Nanobody recognition of a Nostoc tetratricopeptide repeat protein

The target is a tetratricopeptide repeat protein from Nostoc, and the sequence studied here may be a single domain of it. The site lies mostly on helices, where aromatic and aliphatic side chains sit among charged and polar ones, and extends to the C-terminal tail. The binder is a nanobody of 120 residues.

Target sequence: MASAKEFFQKGREFDIEGQHQGAIAEYTRAIKLAPNYVEAYFYRGNAIALEGQPQKGIEDLQKAAAILESQGQSEWAAAMRQQEEIIREGIQDGEF

Starting nanobody: QLQLVETGGGLVKPGGSLRLSCVVSGFTPNVFLDAWVRQAPGKELEWVSDIFTRSGFPYYADSVKGRFTISTDNAKNTLYLQMSSLKPEDTAVYYCARVLTSRGIKSYYWGQGTQVTVSS

The two are predicted to dock like this:
């Protein structure tokens, strides 16, 4: 039986091969098993942005930051929000 | 033209350390992600680590967490992988990769690989 971490790692394998839709599906399975899985939200958000939906990807980054803030992990939450801002800059610059 | 070149591989005994370098040449605007990936003999590619270059957020596969450290030197356009406590299972060709985004197009660039062999 596959664990949330195993689905997440499969998603990473899809991502490095450029198969971001497959990655998104695996991250989604990881999140279903572990709804507070910060890394799965973070990587799913970035994969969604790479698939041309950067605003939708930002929603996952915001979820990751919110989870970290609820856990008192302010530095990691700030890193998530910095990635969000990078994607927003890319939208403005036409990168997506 | 964008090129990635890995160096620093070699033969090392179990428990040893190596530092891999990936020098990127050519113009690389809009870097999204840098990564290290490895392939052991007869195995599929395995993700090792990545770093979102501008945010500095690193992530590691469970098999290397606590033993490997990814880092960048943006002034030198260089990606590093510091490997310590090496095990025979770490034997593989290690590749660096860079993901760019530009005008709705994502591009993947790979290095040629460098061999790491961990053996008594």
């Amino acid at each position: 039986m596959a664990s949330a971490k195993e689905f997440f790692q499969k998603g990473r394998e899809f991502d490095i091969e450029g198969q971001h839709q497959g990655a998104i599906a695996e991250y989604t399975r990881a999140i279903k098993l572990a709804p507070n899985y910060v890394e799965a939200y973070f990587y799913r958000g970035n994969a969604i942005a790479l698939e041309g939906q950067p605003q939708k990807g930002i929603e996952d980054l915001q979820k990751a930051a919110a989870i970290l803030e609820s856990q008192g992990q302010s530095e990691w939450a700030a890193a998530m929000r910095q990635q969000e801002e990078i994607i927003r800059e890319g939208i403005q610059d036409g990168e997506f | 033209q964008l090129q990635l070149v890995e160096t620093g591989g070699g033969l090392v005994k179990p428990g040893g350390s190596l530092r891999l370098s990936c020098v990127v040449s050519g113009f690389t605007p809009n870097v999204f992600l840098d990564a290290w990936v490895r392939q052991a003999p007869g195995k599929e590619l395995e993700w090792v680590s990545d770093i979102f270059t501008r945010s500095g957020f690193p992530y590691y596969a469970d098999s290397v967490k606590g033993r490997f450290t990814i880092s960048t030197d943006n002034a030198k356009n260089t990606l590093y992988l510091q490997m310590s406590s090496l095990k025979p299972e770490d034997t593989a060709v290690y590749y660096c990769a860079r993901v760019l985004t530009s005008r709705g197009i994502k591009s993947y660039y790979w290095g040629q690989g460098t061999q790491v062999t961990v053996s008594s």

Residues are numbered sequentially along each chain, without an antibody numbering scheme. All structures and binding outcomes here are computational estimates, and none has been measured.

In the starting complex, the nanobody's CDR2 loop lies against the helices bearing target Y43 and A79, CDR1 and CDR3 reach the tail, and the framework covers target I16. Each design is made from and compared with the baseline, the best sequence up to that point.

The first design makes the CDR2 replacement R54S, which is predicted to be harmful. The arginine forms a salt bridge with target E89, rests on I86 and has a backbone hydrogen bond with Q82. Serine keeps only the I86 contact, and neighboring binder S55 stops packing against target Q82. A short, neutral side chain probably cannot stand in for arginine's reach and charge.

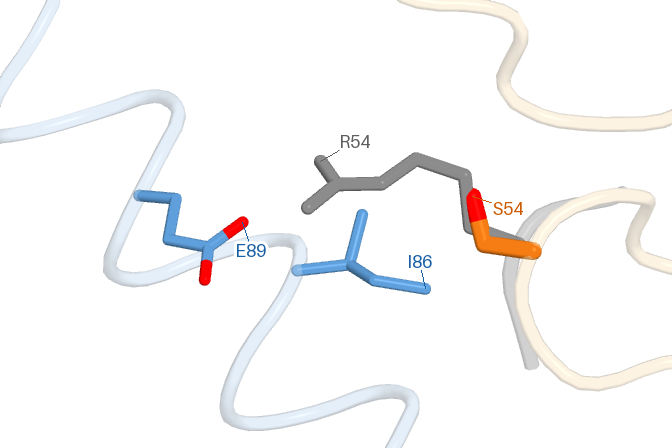
R54S beside target I86 and E89, with the old side chain in gray, the new one in orange and target residues in blue. These views use one predicted model apiece and draw its polar contacts as dashes; the discussion ignores those that don't recur across predictions.

Combining F32Y in CDR1 with F57M in CDR2 leaves predicted affinity about the same. Tyrosine retains the packing on target N46 and L50 and adds hydrogen bonds to N46 and Q83, but gives up F96. Methionine holds target W76 and A79 while losing F42 and M80. Elsewhere, binder W47 gains contacts with target F8 and Q9, and binder N30 leaves target E95. Gains and losses may cancel, and neither replacement is kept.

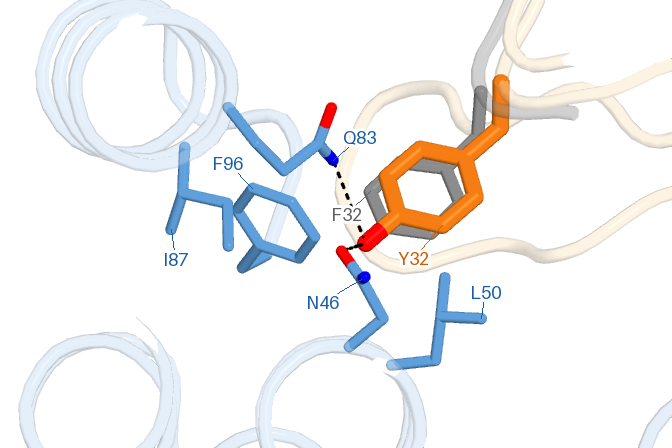
F32Y among target N46, L50, Q83, I87 and F96.

D50W in CDR2, together with R103S in CDR3, is predicted to be very harmful. In the baseline, binder D50 forms a salt bridge with target R12 and a hydrogen bond with Y43, while binder R103 bonds backbone to backbone with target G94 and E95. The variant cannot be placed reliably on the target. Losing the carboxylate is a plausible cause, although this design does not separate the two replacements.

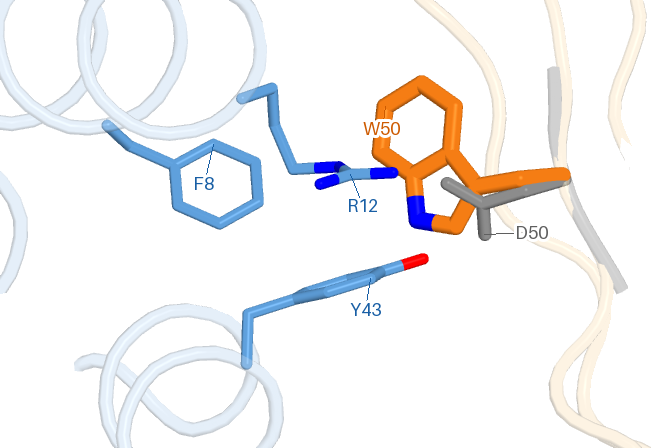
D50W laid onto the baseline pose, with target F8, R12 and Y43.

With the adjacent CDR2 replacements R54L and S55L, predicted affinity is much lower. Leucine can supply neither the arginine's salt bridge to target E89 nor a side-chain hydrogen bond to target Q83, the serine's partner. No dependable model of the complex emerges. This partly polar patch may be a poor home for a pair of hydrocarbon side chains.

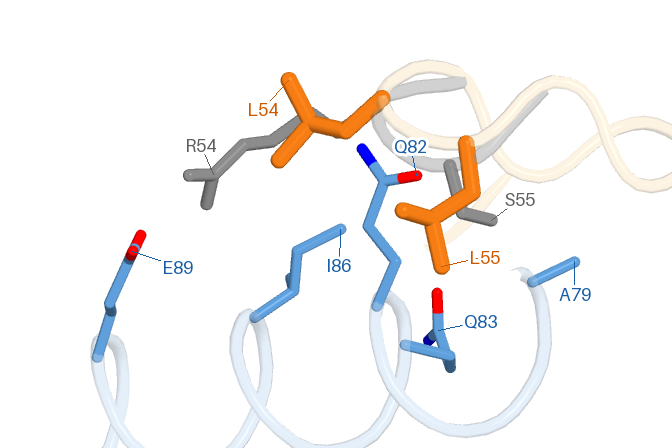
R54L and S55L superimposed on the baseline pose, near target Q82, Q83, I86 and E89.

F57I in CDR2 is predicted to be helpful. Isoleucine touches the same hydrophobic patch as phenylalanine, made of target F42, W76, A79 and M80, and binder W47 picks up a contact with target F8. Since the partners of position 57 are unchanged, the benefit may come from a better fit of the compact, branched side chain. This design becomes the baseline.

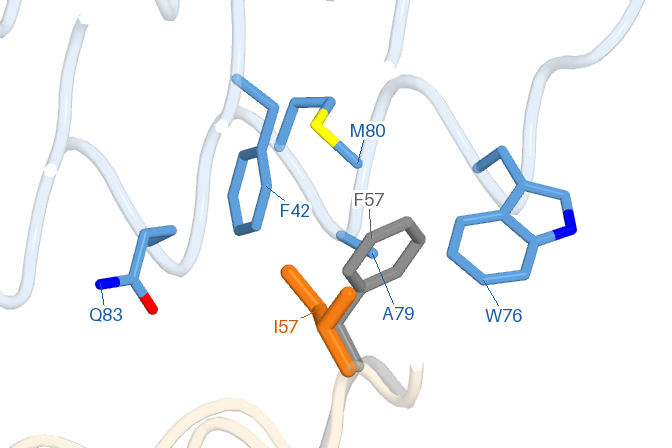
F57I against target F42, W76, A79, M80 and Q83.

The CDR2 pair D50F and I57W lowers predicted affinity sharply. Phenylalanine removes the charge facing target R12, and tryptophan puts a much larger group where isoleucine meets target F42, W76, A79 and M80. The variant's binding geometry is uncertain, and either replacement could be responsible.

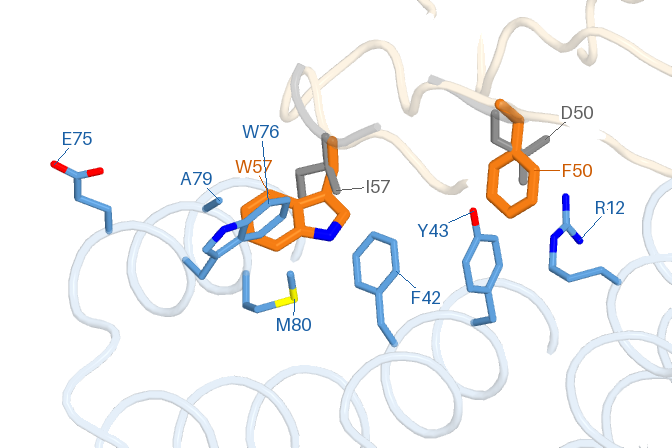
D50F and I57W laid onto the baseline pose, with target residues including R12, F42, Y43 and W76.

D50F alone is also predicted to be very harmful. Even with binder I57 in place, the nanobody finds no well-defined position on the target, so the change at 50 is sufficient for a large loss. A phenyl ring can reproduce neither the salt bridge to target R12 nor the hydrogen bond to target Y43, which probably explains the result.

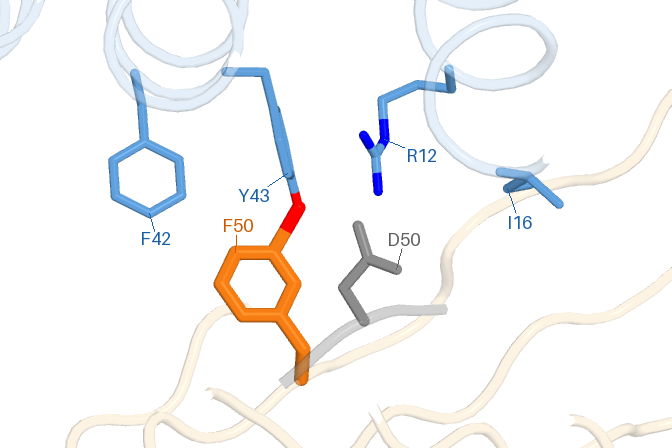
D50F near target R12, I16, F42 and Y43.

In CDR3, K106L gives a lower predicted affinity. Both side chains lie against target H20 and L50, but only lysine adds a hydrogen bond to the L50 backbone and a salt bridge to E51. Packing also thins elsewhere, as binder F32 loses target F96 and binder I57 loses target W76 and M80. Leucine appears to mimic lysine's hydrocarbon stem while lacking the interactions of its tip.

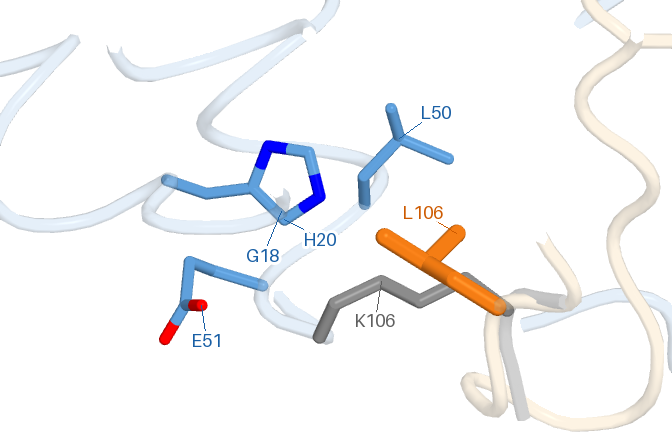
K106L with target G18, H20, L50 and E51.

Made on its own, D50W is predicted to be very harmful. The aspartate's links to target R12 and Y43 give way to a complex that cannot be modelled with confidence. Like phenylalanine, tryptophan adds bulk and removes charge at once, so these two variants cannot tell which matters more.

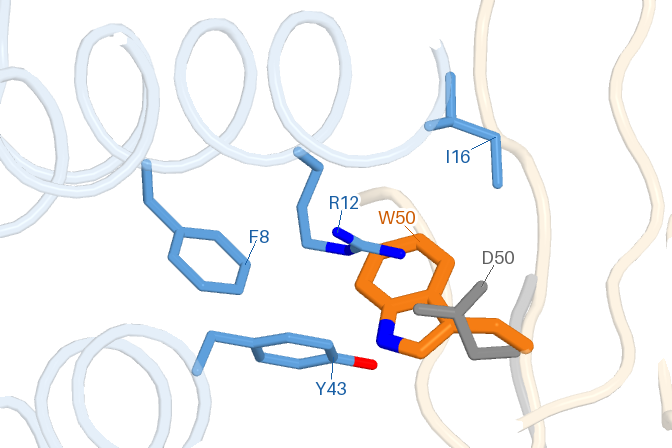
D50W overlaid on the baseline pose, beside target F8, R12, I16 and Y43.

A design carrying R54T in CDR2 and R103E in CDR3 has much lower predicted affinity. In the current baseline, binder R54 pairs with target E95, and binder R103 makes a main-chain hydrogen bond with target G94. Threonine sits against target Q82 and I86 without a salt bridge, while the new glutamate only grazes E95. Binder F32, F52 and S55 lose contacts too. Removing two positive charges and adding a negative one probably suits the acidic tail poorly, though the share of each replacement is unknown.

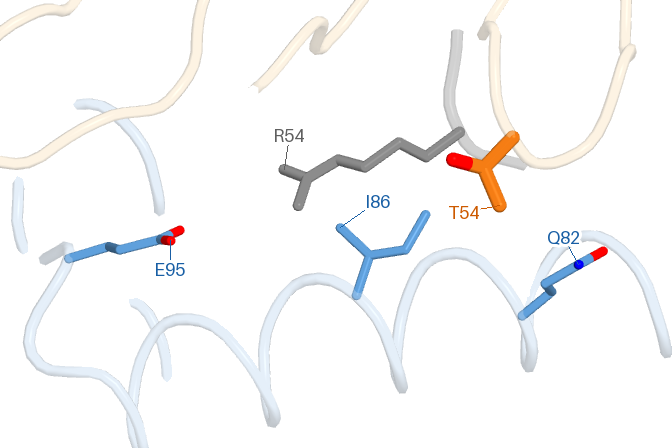
R54T beside target Q82, I86 and E95.

Reversing a CDR2 charge with D50K is predicted to be very harmful. Where aspartate pairs with target R12 and bonds to Y43, lysine would bring a positive group toward a positive partner. Repulsion is a reasonable inference, but there is no trustworthy structure of the variant to confirm it.

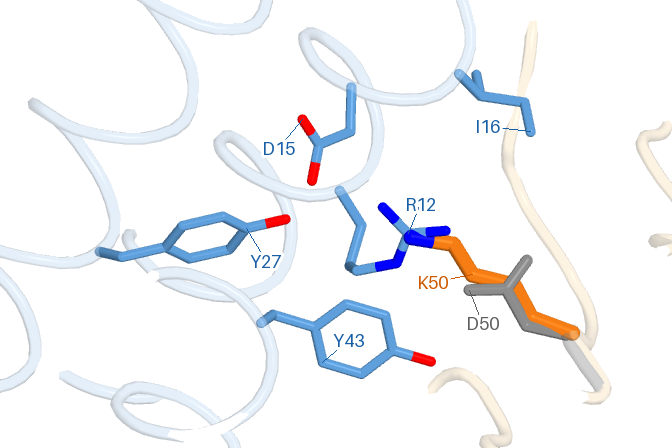
D50K laid onto the baseline pose, among target R12, D15, I16, Y27 and Y43.

Predicted affinity is lower with I57M in CDR2. Methionine reaches target W76 and A79 but lacks isoleucine's contacts with F42 and M80, and binder S55 no longer packs against target Q83. Hydrophobic character alone seems insufficient here, with the flexible, unbranched chain covering the patch less fully.

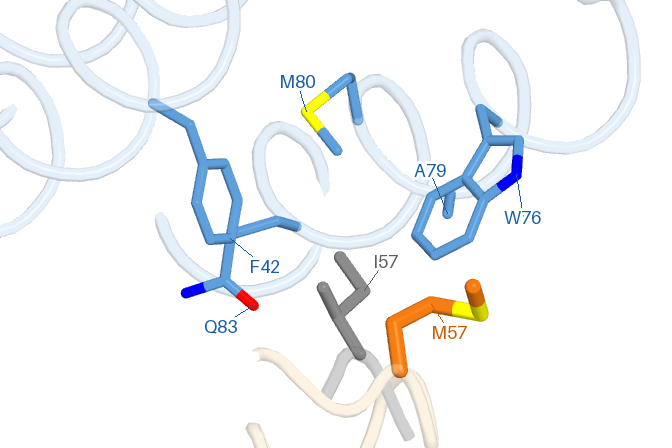
I57M against target F42, W76, A79, M80 and Q83.

One position along, P58K is predicted to be helpful. Proline only brushes target W76, lysine has no persistent partner, and the salt bridge between binder K106 and target E51 disappears. These contacts do not explain the gain. A change in backbone freedom or added positive charge near an acidic target might contribute. K58 joins I57 in the baseline.

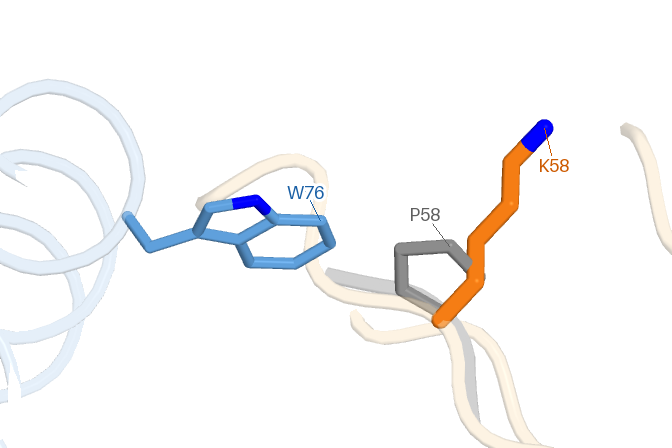
P58K with target W76.

D50S in CDR2 brings a steep fall in predicted affinity. Serine is small and can form hydrogen bonds, yet it cannot replace aspartate's salt bridge to target R12, and the variant has no reliable bound arrangement. Crowding is an unlikely cause with so small a residue, which points to the missing carboxylate as the common problem at this position.

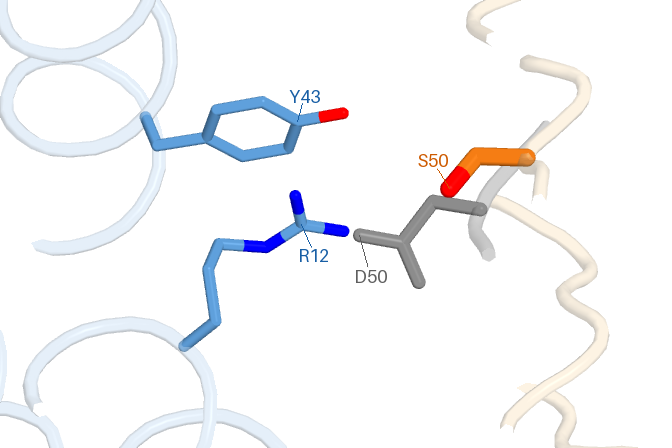
D50S beside target R12 and Y43.

Together, I57H in CDR2 and G104Y in CDR3 are predicted to be very harmful. Isoleucine contacts target F42, A79 and M80 in this baseline, whereas histidine retains only A79. Tyrosine loses the glycine's backbone hydrogen bond with target E95 and finds no lasting substitute. Binder S55 also parts from target Q83, and binder F32 from target F96. A polar ring may suit the hydrophobic patch badly, but its effect is not isolated.

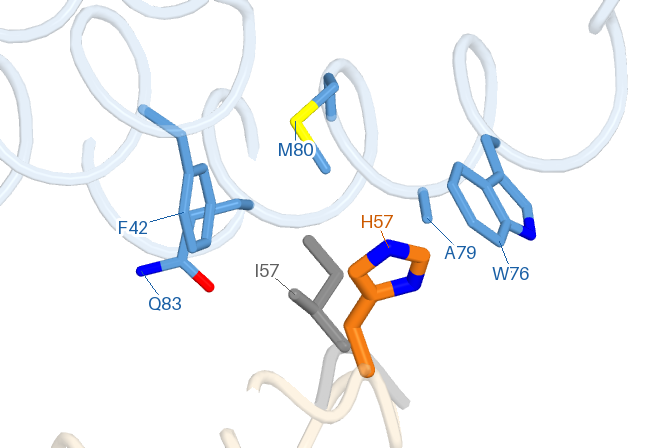
I57H among target F42, W76, A79, M80 and Q83.

The CDR2 replacement F52N makes predicted affinity much lower. The phenylalanine lies against the rings of target F42 and Y43, and with asparagine the nanobody's placement becomes uncertain. A small polar amide probably cannot cover this aromatic surface as a phenyl ring does.

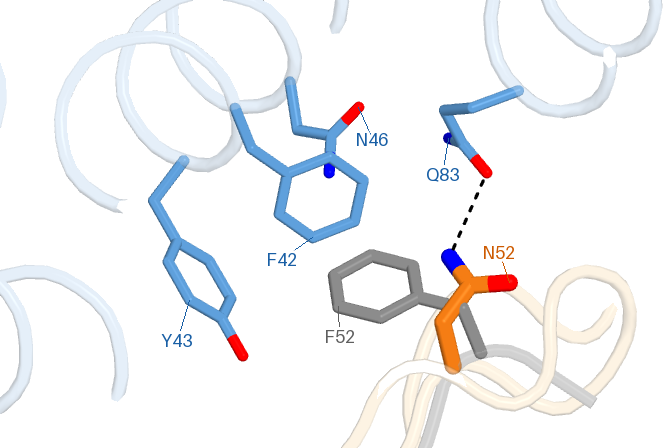
F52N near target F42, Y43, N46 and Q83.

With L33Y in CDR1 and G104N in CDR3, predicted affinity is higher. Leucine has no stable target contact, and tyrosine only skims target R12 and L50. Asparagine gives up the glycine's backbone bond to target E95. Nearby, binder F32 gains packing on target I87, while binder K106 loses its packing on target L50. A subtle resettling of the loops is possible, but the contacts offer no clear explanation, and neither replacement can be credited alone. Both enter the baseline.

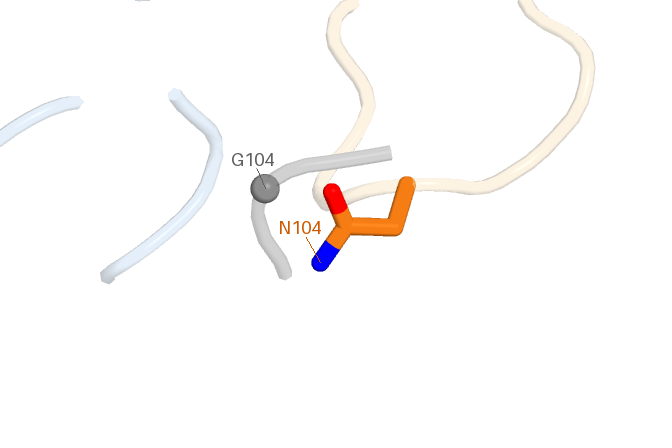
G104N with the previous binder laid onto the new pose, and no target residue close enough to be drawn.

Pairing F52N in CDR2 with S102R in CDR3 is predicted to be very harmful. The ring that meets target F42 and Y43 is again removed, along with a serine that lightly touches target E95 and F96, and no convincing complex results. Because F52N already causes a large predicted loss in the preceding baseline, this says little about the arginine except that it fails to compensate.

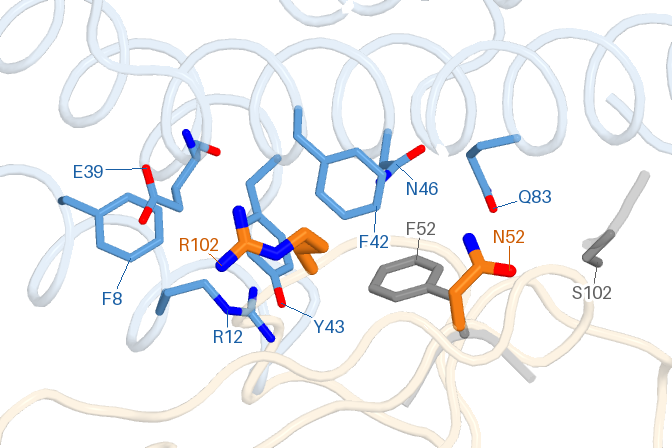
F52N and S102R overlaid on the baseline pose, with target residues including R12, F42, Y43 and N46.

For D50P in CDR2, predicted affinity is much lower. Proline still rests against target Y43, but the hydrogen bond to it and the salt bridge to R12 are gone. Binder L45, W47 and T101 lose packing on target E17, F8 and E95 respectively, and binder E44 comes close to the like-charged target E13. Packing at position 50 appears unable to make up for the lost polar interactions.

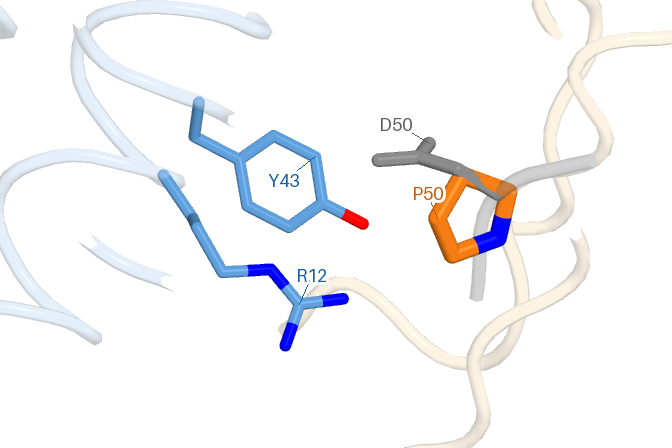
D50P beside target R12 and Y43.

The best design overall carries L33Y, F57I, P58K and G104N. Its interface is modelled with confidence, and its predicted affinity is much higher than that of the starting nanobody.

Final nanobody: QLQLVETGGGLVKPGGSLRLSCVVSGFTPNVFYDAWVRQAPGKELEWVSDIFTRSGIKYYADSVKGRFTISTDNAKNTLYLQMSSLKPEDTAVYYCARVLTSRNIKSYYWGQGTQVTVSS

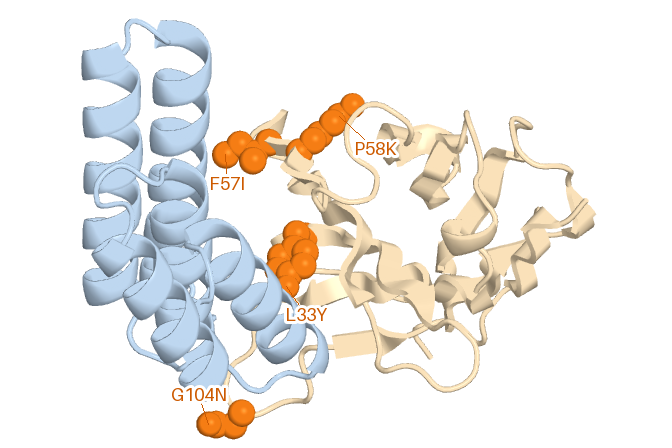
The whole final complex, with the target in pale blue, the binder in pale orange and side chains that differ from the start as orange spheres.

Against this target, the predictions favor a binder anchored through CDR2. They call for aspartate at 50 to meet target R12 and Y43, phenylalanine at 52 to cover target F42 and Y43, and a compact, branched hydrophobe at 57, where isoleucine outranks phenylalanine and methionine. Arginine at 54 and lysine at 106, both near acidic target residues, are preferred to the neutral replacements tried. Lysine at 58 and the pairing of tyrosine at 33 with asparagine at 104 are also favored, for reasons the contacts leave open.

Around this core, the final model places binder F32 on target N46, L50, I87 and F96, binder T101 and R103 along the tail, and binder V37, W47, Y108 and W110 around target I16, although none of these is varied alone. The predictions argue most strongly against losing the carboxylate at 50 or exchanging the ring at 52 for a small polar group. With less certainty about the individual causes, they also disfavor paired leucines at 54 and 55, histidine at 57 with tyrosine at 104, and a shift toward negative charge opposite the target's acidic tail.